The target is a tail assembly chaperone from unclassified Caudoviricetes, possibly a single domain of it.

Target sequence: MVAKKTKQLGMTDLFAMQTQVTQFPITEKPSEGTKEPKEIGFVYAKEFTSLDRSNIHKMIDGDDTRIPATYIMHSICDADGDMLFKAETEEETKEIFTKIRKMPDHIVGQMLAAVMTVNDMDEKKTAKN

Starting minibinder: MTVHERAVRLFRELRRERGDVSPAEVLESLSPSEPDYSDLALELLRRQHRRAAGLPVDDEYED

Folding the sequences together gives this model.
């Protein structure tokens, strides 16, 4: 393996770094006799900022049932990385959260996969290391 | 078979084929048509969240 020499990153370098935004296809629920899922649209998902991670942990507050909707709210976005499920008030946040939890399961599952893919955090190495 | 057990089995199979794989890579190997796709995605995200939160996780995917 060839190691590349790198430089010390300055403040300007660090603040210019941006989170990744990636497009993911959404396919319809499979039907009997269909082998290839039909794409019906797409979503964008973004990498979490440090603030997003703090907010995610606070919103979940140790209640695992809140995990999927919380992660979706903080990652699914438009092409510019602006959250799609954004809310201005606490009441709006609760309403959106509830609506996400009532979405079709096969759509939610694909959004969860997108969130995990763009936020590929620390599972590539086995947990033993 | 539980979703947890299904996830463990799938992870083991892919690790045997490819070596070190992540949960995201496990889901990439599946079609959204897979019967348990959404349940597997949820279980894998739950595990990832608990690791990030410093909470206990099971030792699945380690066999």
């Amino acid at each position: 393996m060839v190691a590349k020499k790198t430089k010390q990153l300055g403040m300007t370098d660090l603040f210019a770094m941006q989170t990744q935004v990636t497009q993911f296809p959404i396919t319809e629920k499979p039907s009997e006799g269909t082998k290839e899922p039909k794409e019906i649209g797409f979503v964008y998902a973004k990498e979490f900022t440090s603030l997003d991670r703090s907010n995610i942990h606070k919103m979940i507050d140790g209640d695992d049932t809140r995990i999927p909707a919380t992660y979706i709210m903080h990652s699914i976005c438009d092409a510019d990385g602006d959250m799609l499920f954004k809310a201005e008030t606490e009441e709006e946040t609760k309403e959106i959260f509830t609506k996400i939890r009532k979405m079709p399961d096969h759509i939610v599952g694909q959004m969860l996969a997108a969130v995990m893919t763009v936020n590929d955090m620390d599972e590539k190495k086995t947990a033993k290391n | 078979m539980t979703v947890h057990e299904r996830a463990v089995r799938l992870f083991r199979e892919l690790r045997r084929e490819r070596g070190d794989v992540s949960p995201a890579e496990v889901l990439e190997s599946l079609s959204p048509s897979e019967p348990d796709y959404s349940d597997l995605a949820l279980e894998l995200l739950r595990r990832q969240h608990r690791r990030a939160a410093g909470l206990p996780v099971d030792d699945e995917y380690e066999d």

All structures here are computed, and every gain, loss or retention of binding is a prediction rather than a measurement.

## Mutant 1: S22H, L45V

The binder's Ser22, in a loop, rests against target Lys124, while Leu45 in helix 3 packs on target Ile67, Tyr71 and Met116. Predicted affinity decreases with the two edits, so the starting design remains the baseline. The mutant has no reliable bound pose, and either edit could be responsible.

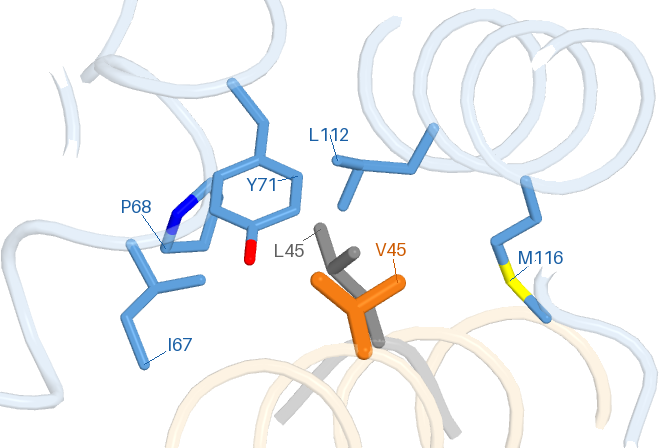
L45V near target Ile67, Tyr71 and Met116, with the old side chain gray, the new one orange and target residues blue. These views use one predicted model apiece and draw its polar contacts as dashes; the text follows the consensus of the predictions, so the two can differ.

## Mutant 2: L45I, A52E, E62D

Leu45 is edited again, along with Ala52 and Glu62, which only graze target His57 and Lys128, respectively. Predicted affinity increases, and this becomes the baseline. Ile45 keeps leucine's hydrophobic partners and adds target Leu112, Glu52 forms a salt bridge with target Arg53, and Asp62 makes no lasting contact. Elsewhere, the binder's Arg51 loses its salt bridge to target Glu123. Either the packing or the new charge pair could explain the gain.

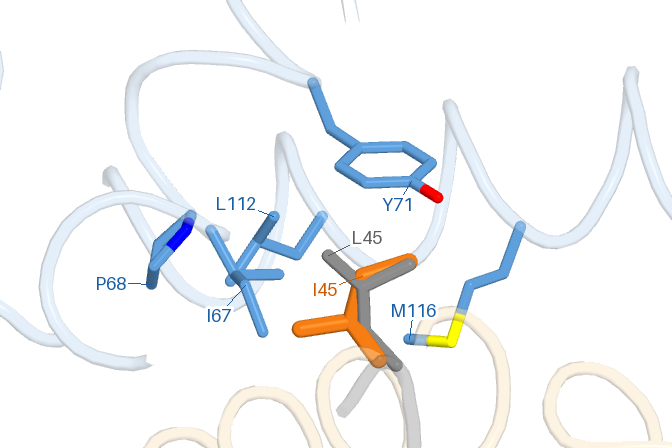
L45I among target Ile67, Tyr71, Leu112 and Met116.

## Mutant 3: L44S

Leu44 in helix 3 lies against target Met116. Serine here brings a large decrease in predicted affinity, and the edit is dropped. No dependable pose emerges. A small polar residue probably cannot replace leucine's hydrophobic packing, and may also weaken the binder's helix.

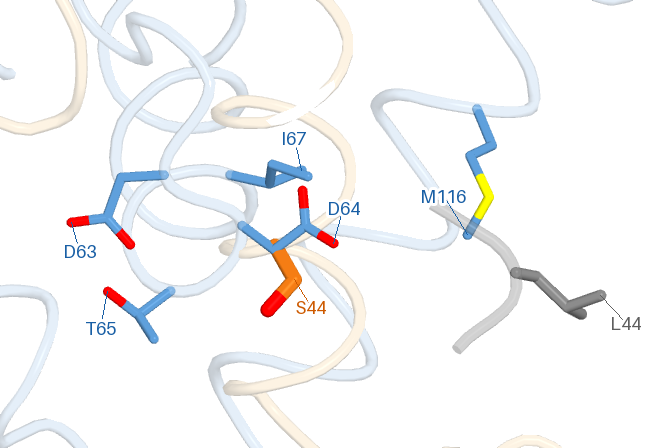
L44S overlaid on the baseline pose, with target Asp64, Ile67 and Met116.

## Mutant 4: R51Y

Arg51, further along helix 3, has no persistent target contact in the baseline. Predicted affinity falls sharply with tyrosine, so arginine stays. The mutant cannot be placed with confidence, and direct contacts do not explain why. The positive charge may complement the acidic stretch around target Glu123 even without a fixed partner.

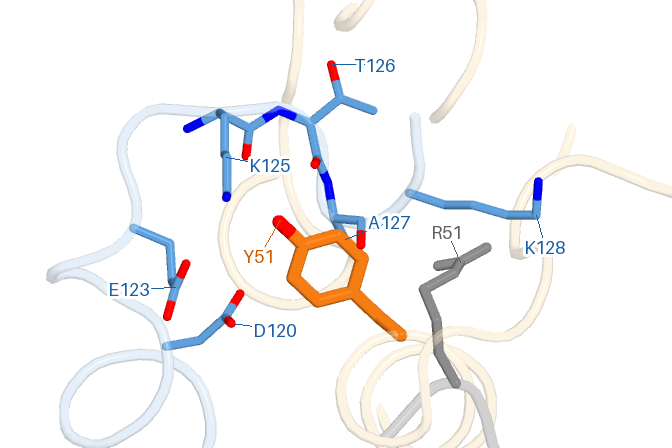
R51Y overlaid on the baseline pose, near target Asp120, Glu123 and Lys125.

## Mutant 5: Y37K, S38A

Early in helix 3, Tyr37 packs on target Gln110 and Ala113, and Ser38 hydrogen-bonds to the backbone of target Asp105. The pair of edits decreases predicted affinity greatly and is discarded. The binding mode becomes uncertain. Losing the ring and the hydrogen bond together may loosen this end of the helix, though their shares cannot be separated.

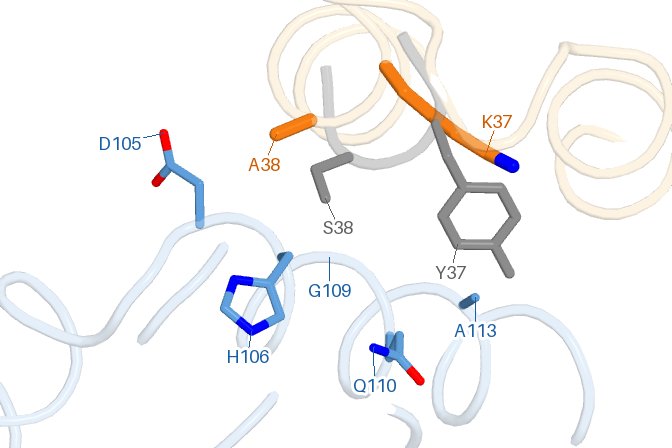
Y37K and S38A beside target Asp105, Gln110 and Ala113.

## Mutant 6: I45M, R46M

Ile45 sits among target Ile67, Tyr71, Leu112 and Met116, and neighboring Arg46 packs on target Ile67 and forms a salt bridge with Asp64. With methionine at both positions, predicted affinity decreases and the baseline holds. There is no trustworthy pose to inspect. Methionine cannot pair with an aspartate's charge, which is one plausible cause, but position 45 may also contribute.

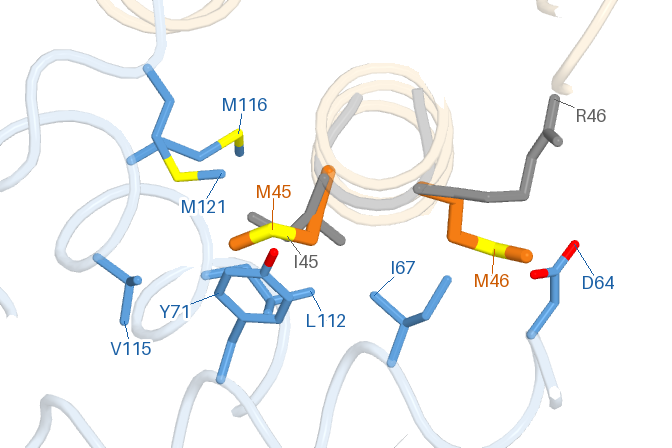
I45M and R46M with target Asp64, Ile67, Tyr71 and Met116.

## Mutant 7: D20G, R46M

R46M now accompanies an edit at loop residue Asp20, which touches target Lys124 and Lys125. The result is a steep decrease in predicted affinity, and neither edit is kept. The pose is again unresolved. Both mutants lacking Arg46 fare poorly, suggesting its salt bridge matters, although neither isolates it and glycine may also make the loop too flexible.

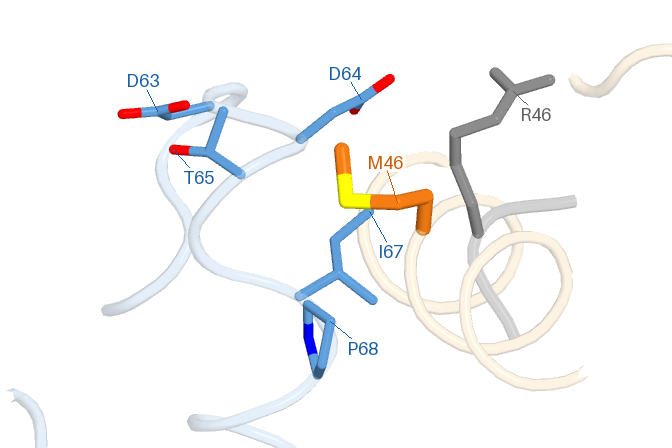
R46M overlaid on the baseline pose, near target Asp64 and Ile67.

## Mutant 8: D20H, Q48F

Asp20, beside the same target lysines, changes together with Gln48, a helix 3 residue with no regular target partner. Predicted affinity increases, and both edits enter the baseline. His20 makes no consistent contact, while Phe48 packs against target Tyr71. Extending the hydrophobic face with an aromatic ring is the likelier explanation, though the edits are not tested apart.

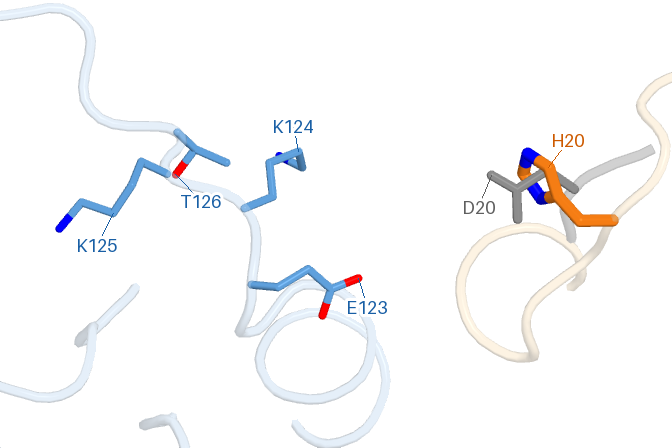
D20H near target Glu123, Lys124, Lys125 and Thr126.

## Mutant 9: S38Y, I45A

Ser38 holds the backbone of target Asp105, and Ile45 occupies the hydrophobic patch formed by target Ile67, Tyr71, Leu112 and Met116. Together the edits increase predicted affinity and are carried forward. Tyr38 trades the hydrogen bond for packing on target Asp105 and Val108. Ala45 retains only Leu112, but the binder's Ala24 and Phe48 now reach target Met116, and Phe48 also meets Asn119. The smaller residue may let its neighbors settle closer while tyrosine adds buried surface.

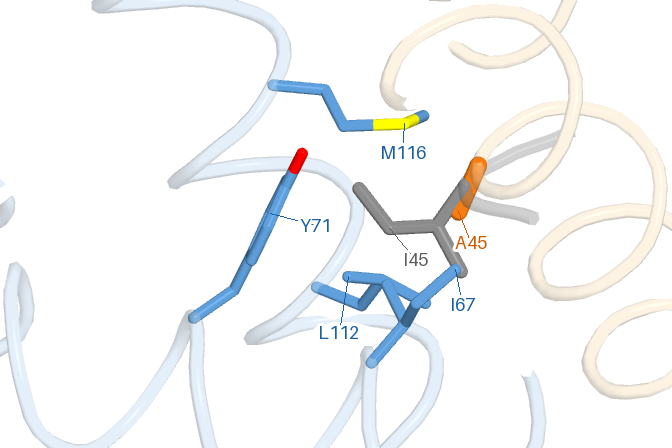
I45A facing target Ile67, Tyr71, Leu112 and Met116.

## Mutant 10: P32F

Pro32, in the loop before helix 3, packs on target Gln110 and hydrogen-bonds through its backbone to His106. Phenylalanine decreases predicted affinity and is not adopted. The pose shifts, Phe32 merely brushes target Pro30 and Lys35, and the binder's Phe48 loses target Asn119 and Asp120. Proline's rigidity probably helps keep the loop in register.

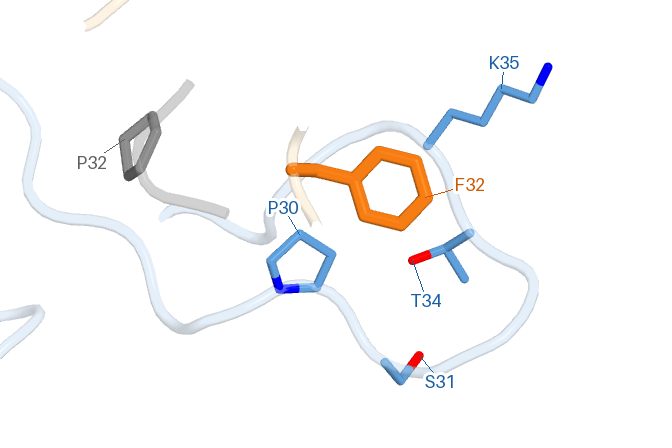
P32F near target Pro30 and Lys35, with the old binder overlaid on the new pose.

## Mutant 11: R15L, L27A, Y38A

Arg15 in helix 1 has no stable target contact, Leu27 in helix 2 packs on target Ala113 and Met116, and Tyr38 covers target Asp105 and Val108. Predicted affinity decreases markedly, leaving the baseline unchanged. In a shifted pose, Leu15 meets target Glu123 through Lys125, and the binder's Gly19 and Val21 make backbone hydrogen bonds there. However, Ala27 scarcely reaches Ala113 and Ala38 keeps only Asp105. The new contacts apparently cannot make up for the lost packing.

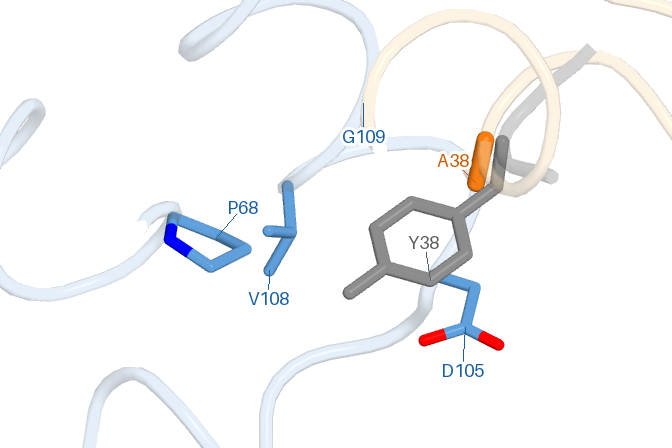
Y38A beside target Pro68, Asp105 and Val108.

## Mutant 12: E28A

Glu28 in helix 2 packs against target Thr117 and hydrogen-bonds to it. Alanine increases predicted affinity, giving a new baseline. Ala28 hardly contacts Thr117; the binder's Tyr37 picks up target His106, while Pro32 loses its hydrogen bond to that residue. These contacts do not clearly explain the gain. Perhaps the glutamate costs more to desolvate than its bond returns, or alanine steadies the helix.

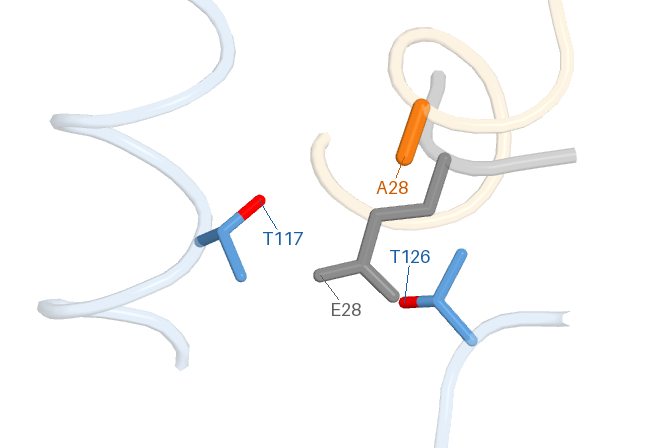
E28A with target Thr117 and Thr126.

## Mutant 13: L27V, E52A

Leu27 rests on target Ala113 and Met116, and Glu52 is salt-bridged to target Arg53. Predicted affinity rises, and the baseline takes both edits. Val27 preserves leucine's contacts, Ala52 only skims Arg53, and the binder's Tyr37 lets go of target His106. The salt bridge thus appears dispensable, and valine may fit more snugly, but neither edit can be credited alone.

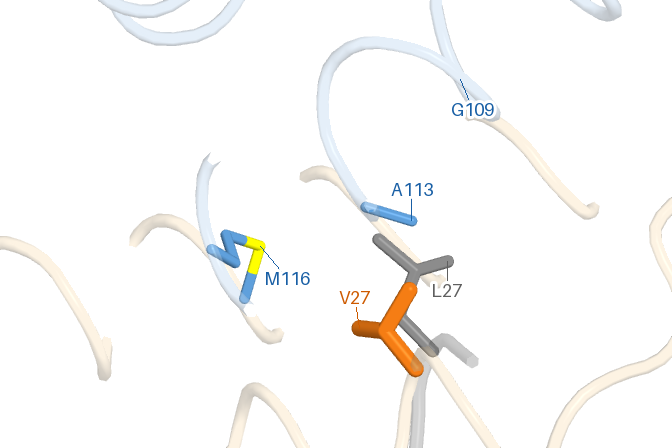
L27V against target Gly109, Ala113 and Met116.

## Mutant 14: A41M

Ala41 in helix 3 is in marginal contact with target Leu112 and Met116. A large decrease in predicted affinity follows, so alanine is retained. Met41 packs on target Ala113, while the binder's Ala24 leaves target Met116 and gains a backbone hydrogen bond to Asp120. The longer side chain likely crowds the interface and displaces helix 2.

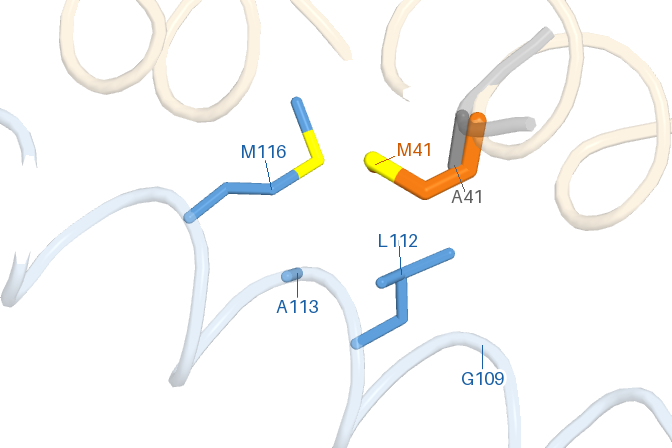
A41M among target Gly109, Leu112, Ala113 and Met116.

## Mutant 15: H20F, F48S

In the current baseline, His20 touches target Thr126, and Phe48 spans target Tyr71, Met116, Asn119 and Asp120. These edits lower predicted affinity and are set aside. Phe20 packs on target Glu123 and Lys124, but Ser48 makes only glancing contact with Met116 and Glu123. Loss of the well-packed ring at 48 is the probable cause, consistent with mutant 8, although position 20 changes in both.

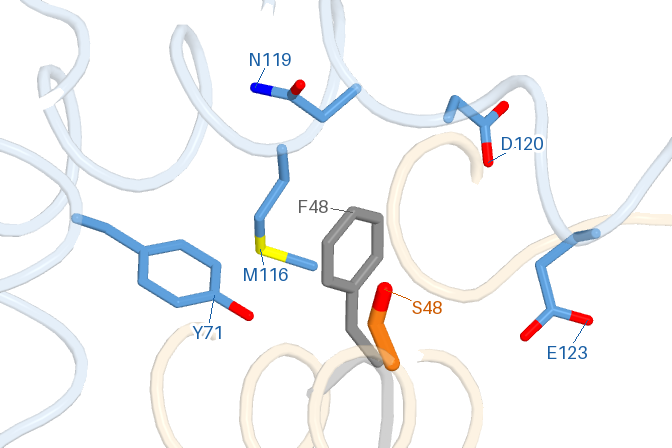
F48S near target Tyr71, Met116, Asn119 and Asp120.

## Mutant 16: A52Q

Ala52 lies just within reach of target Arg53. Predicted affinity decreases with glutamine, and the baseline stands. Gln52 does hydrogen-bond to Arg53, so the contacts alone do not account for the loss. As mutant 13 also suggests, a polar link here may barely repay the cost of ordering a flexible side chain.

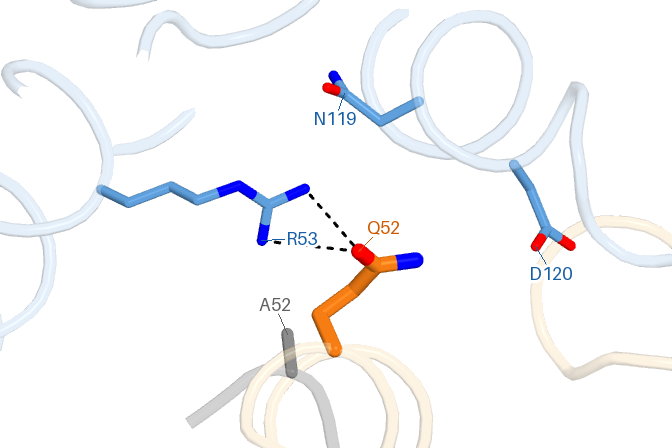
A52Q with target Arg53, Asn119 and Asp120.

## What the target wants

The best design overall is mutant 13, with a confidently modelled interface and much higher predicted affinity than the start. It carries D20H, L27V, E28A, S38Y, L45A, Q48F and E62D, with position 52 back at alanine.

Final sequence: MTVHERAVRLFRELRRERGHVSPAEVVASLSPSEPDYYDLALELARRFHRRAAGLPVDDEYDD

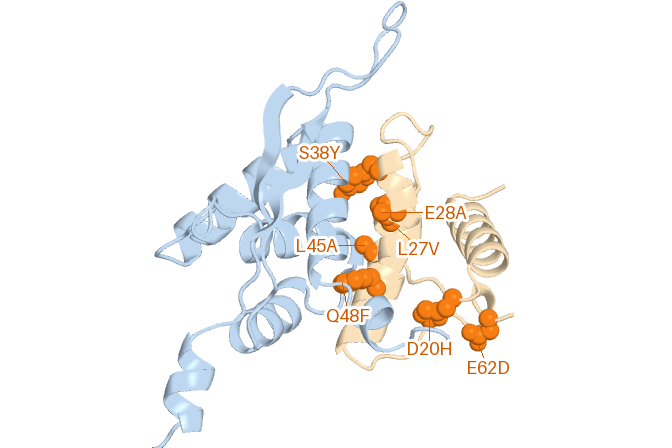
The final complex, with the target pale blue, the binder pale orange and side chains that differ from the start as orange spheres.

The predictions favor a hydrophobic face covering the target's Leu112, Ala113 and Met116, built from small or compact binder residues: Ala24, Val27, Ala41 and Ala45. Leu44 is best left hydrophobic. Aromatic side chains flank this face, with Tyr37 on target Gly109 and Gln110, Tyr38 on Pro68, Asp105 and Val108, and Phe48 between Tyr71 and Asp120. The binder's His49, never edited, packs on target Ile60 and Ile67 and hydrogen-bonds to Tyr71. Support for individual choices at 27, 37, 38, 45, 46 and 48 is less direct, since they are only ever edited in combination.

Around the rim, the predictions favor Arg46 and Arg51, paired in the final model with target Asp64 and Asp122, and proline at loop position 32. They argue against bulk at 41, serine at 44, stripping the aromatic rings or removing those arginines. An extra hydrogen bond is not enough reason to keep a polar residue: alanine is predicted to do better than glutamate at 28 and glutamine at 52.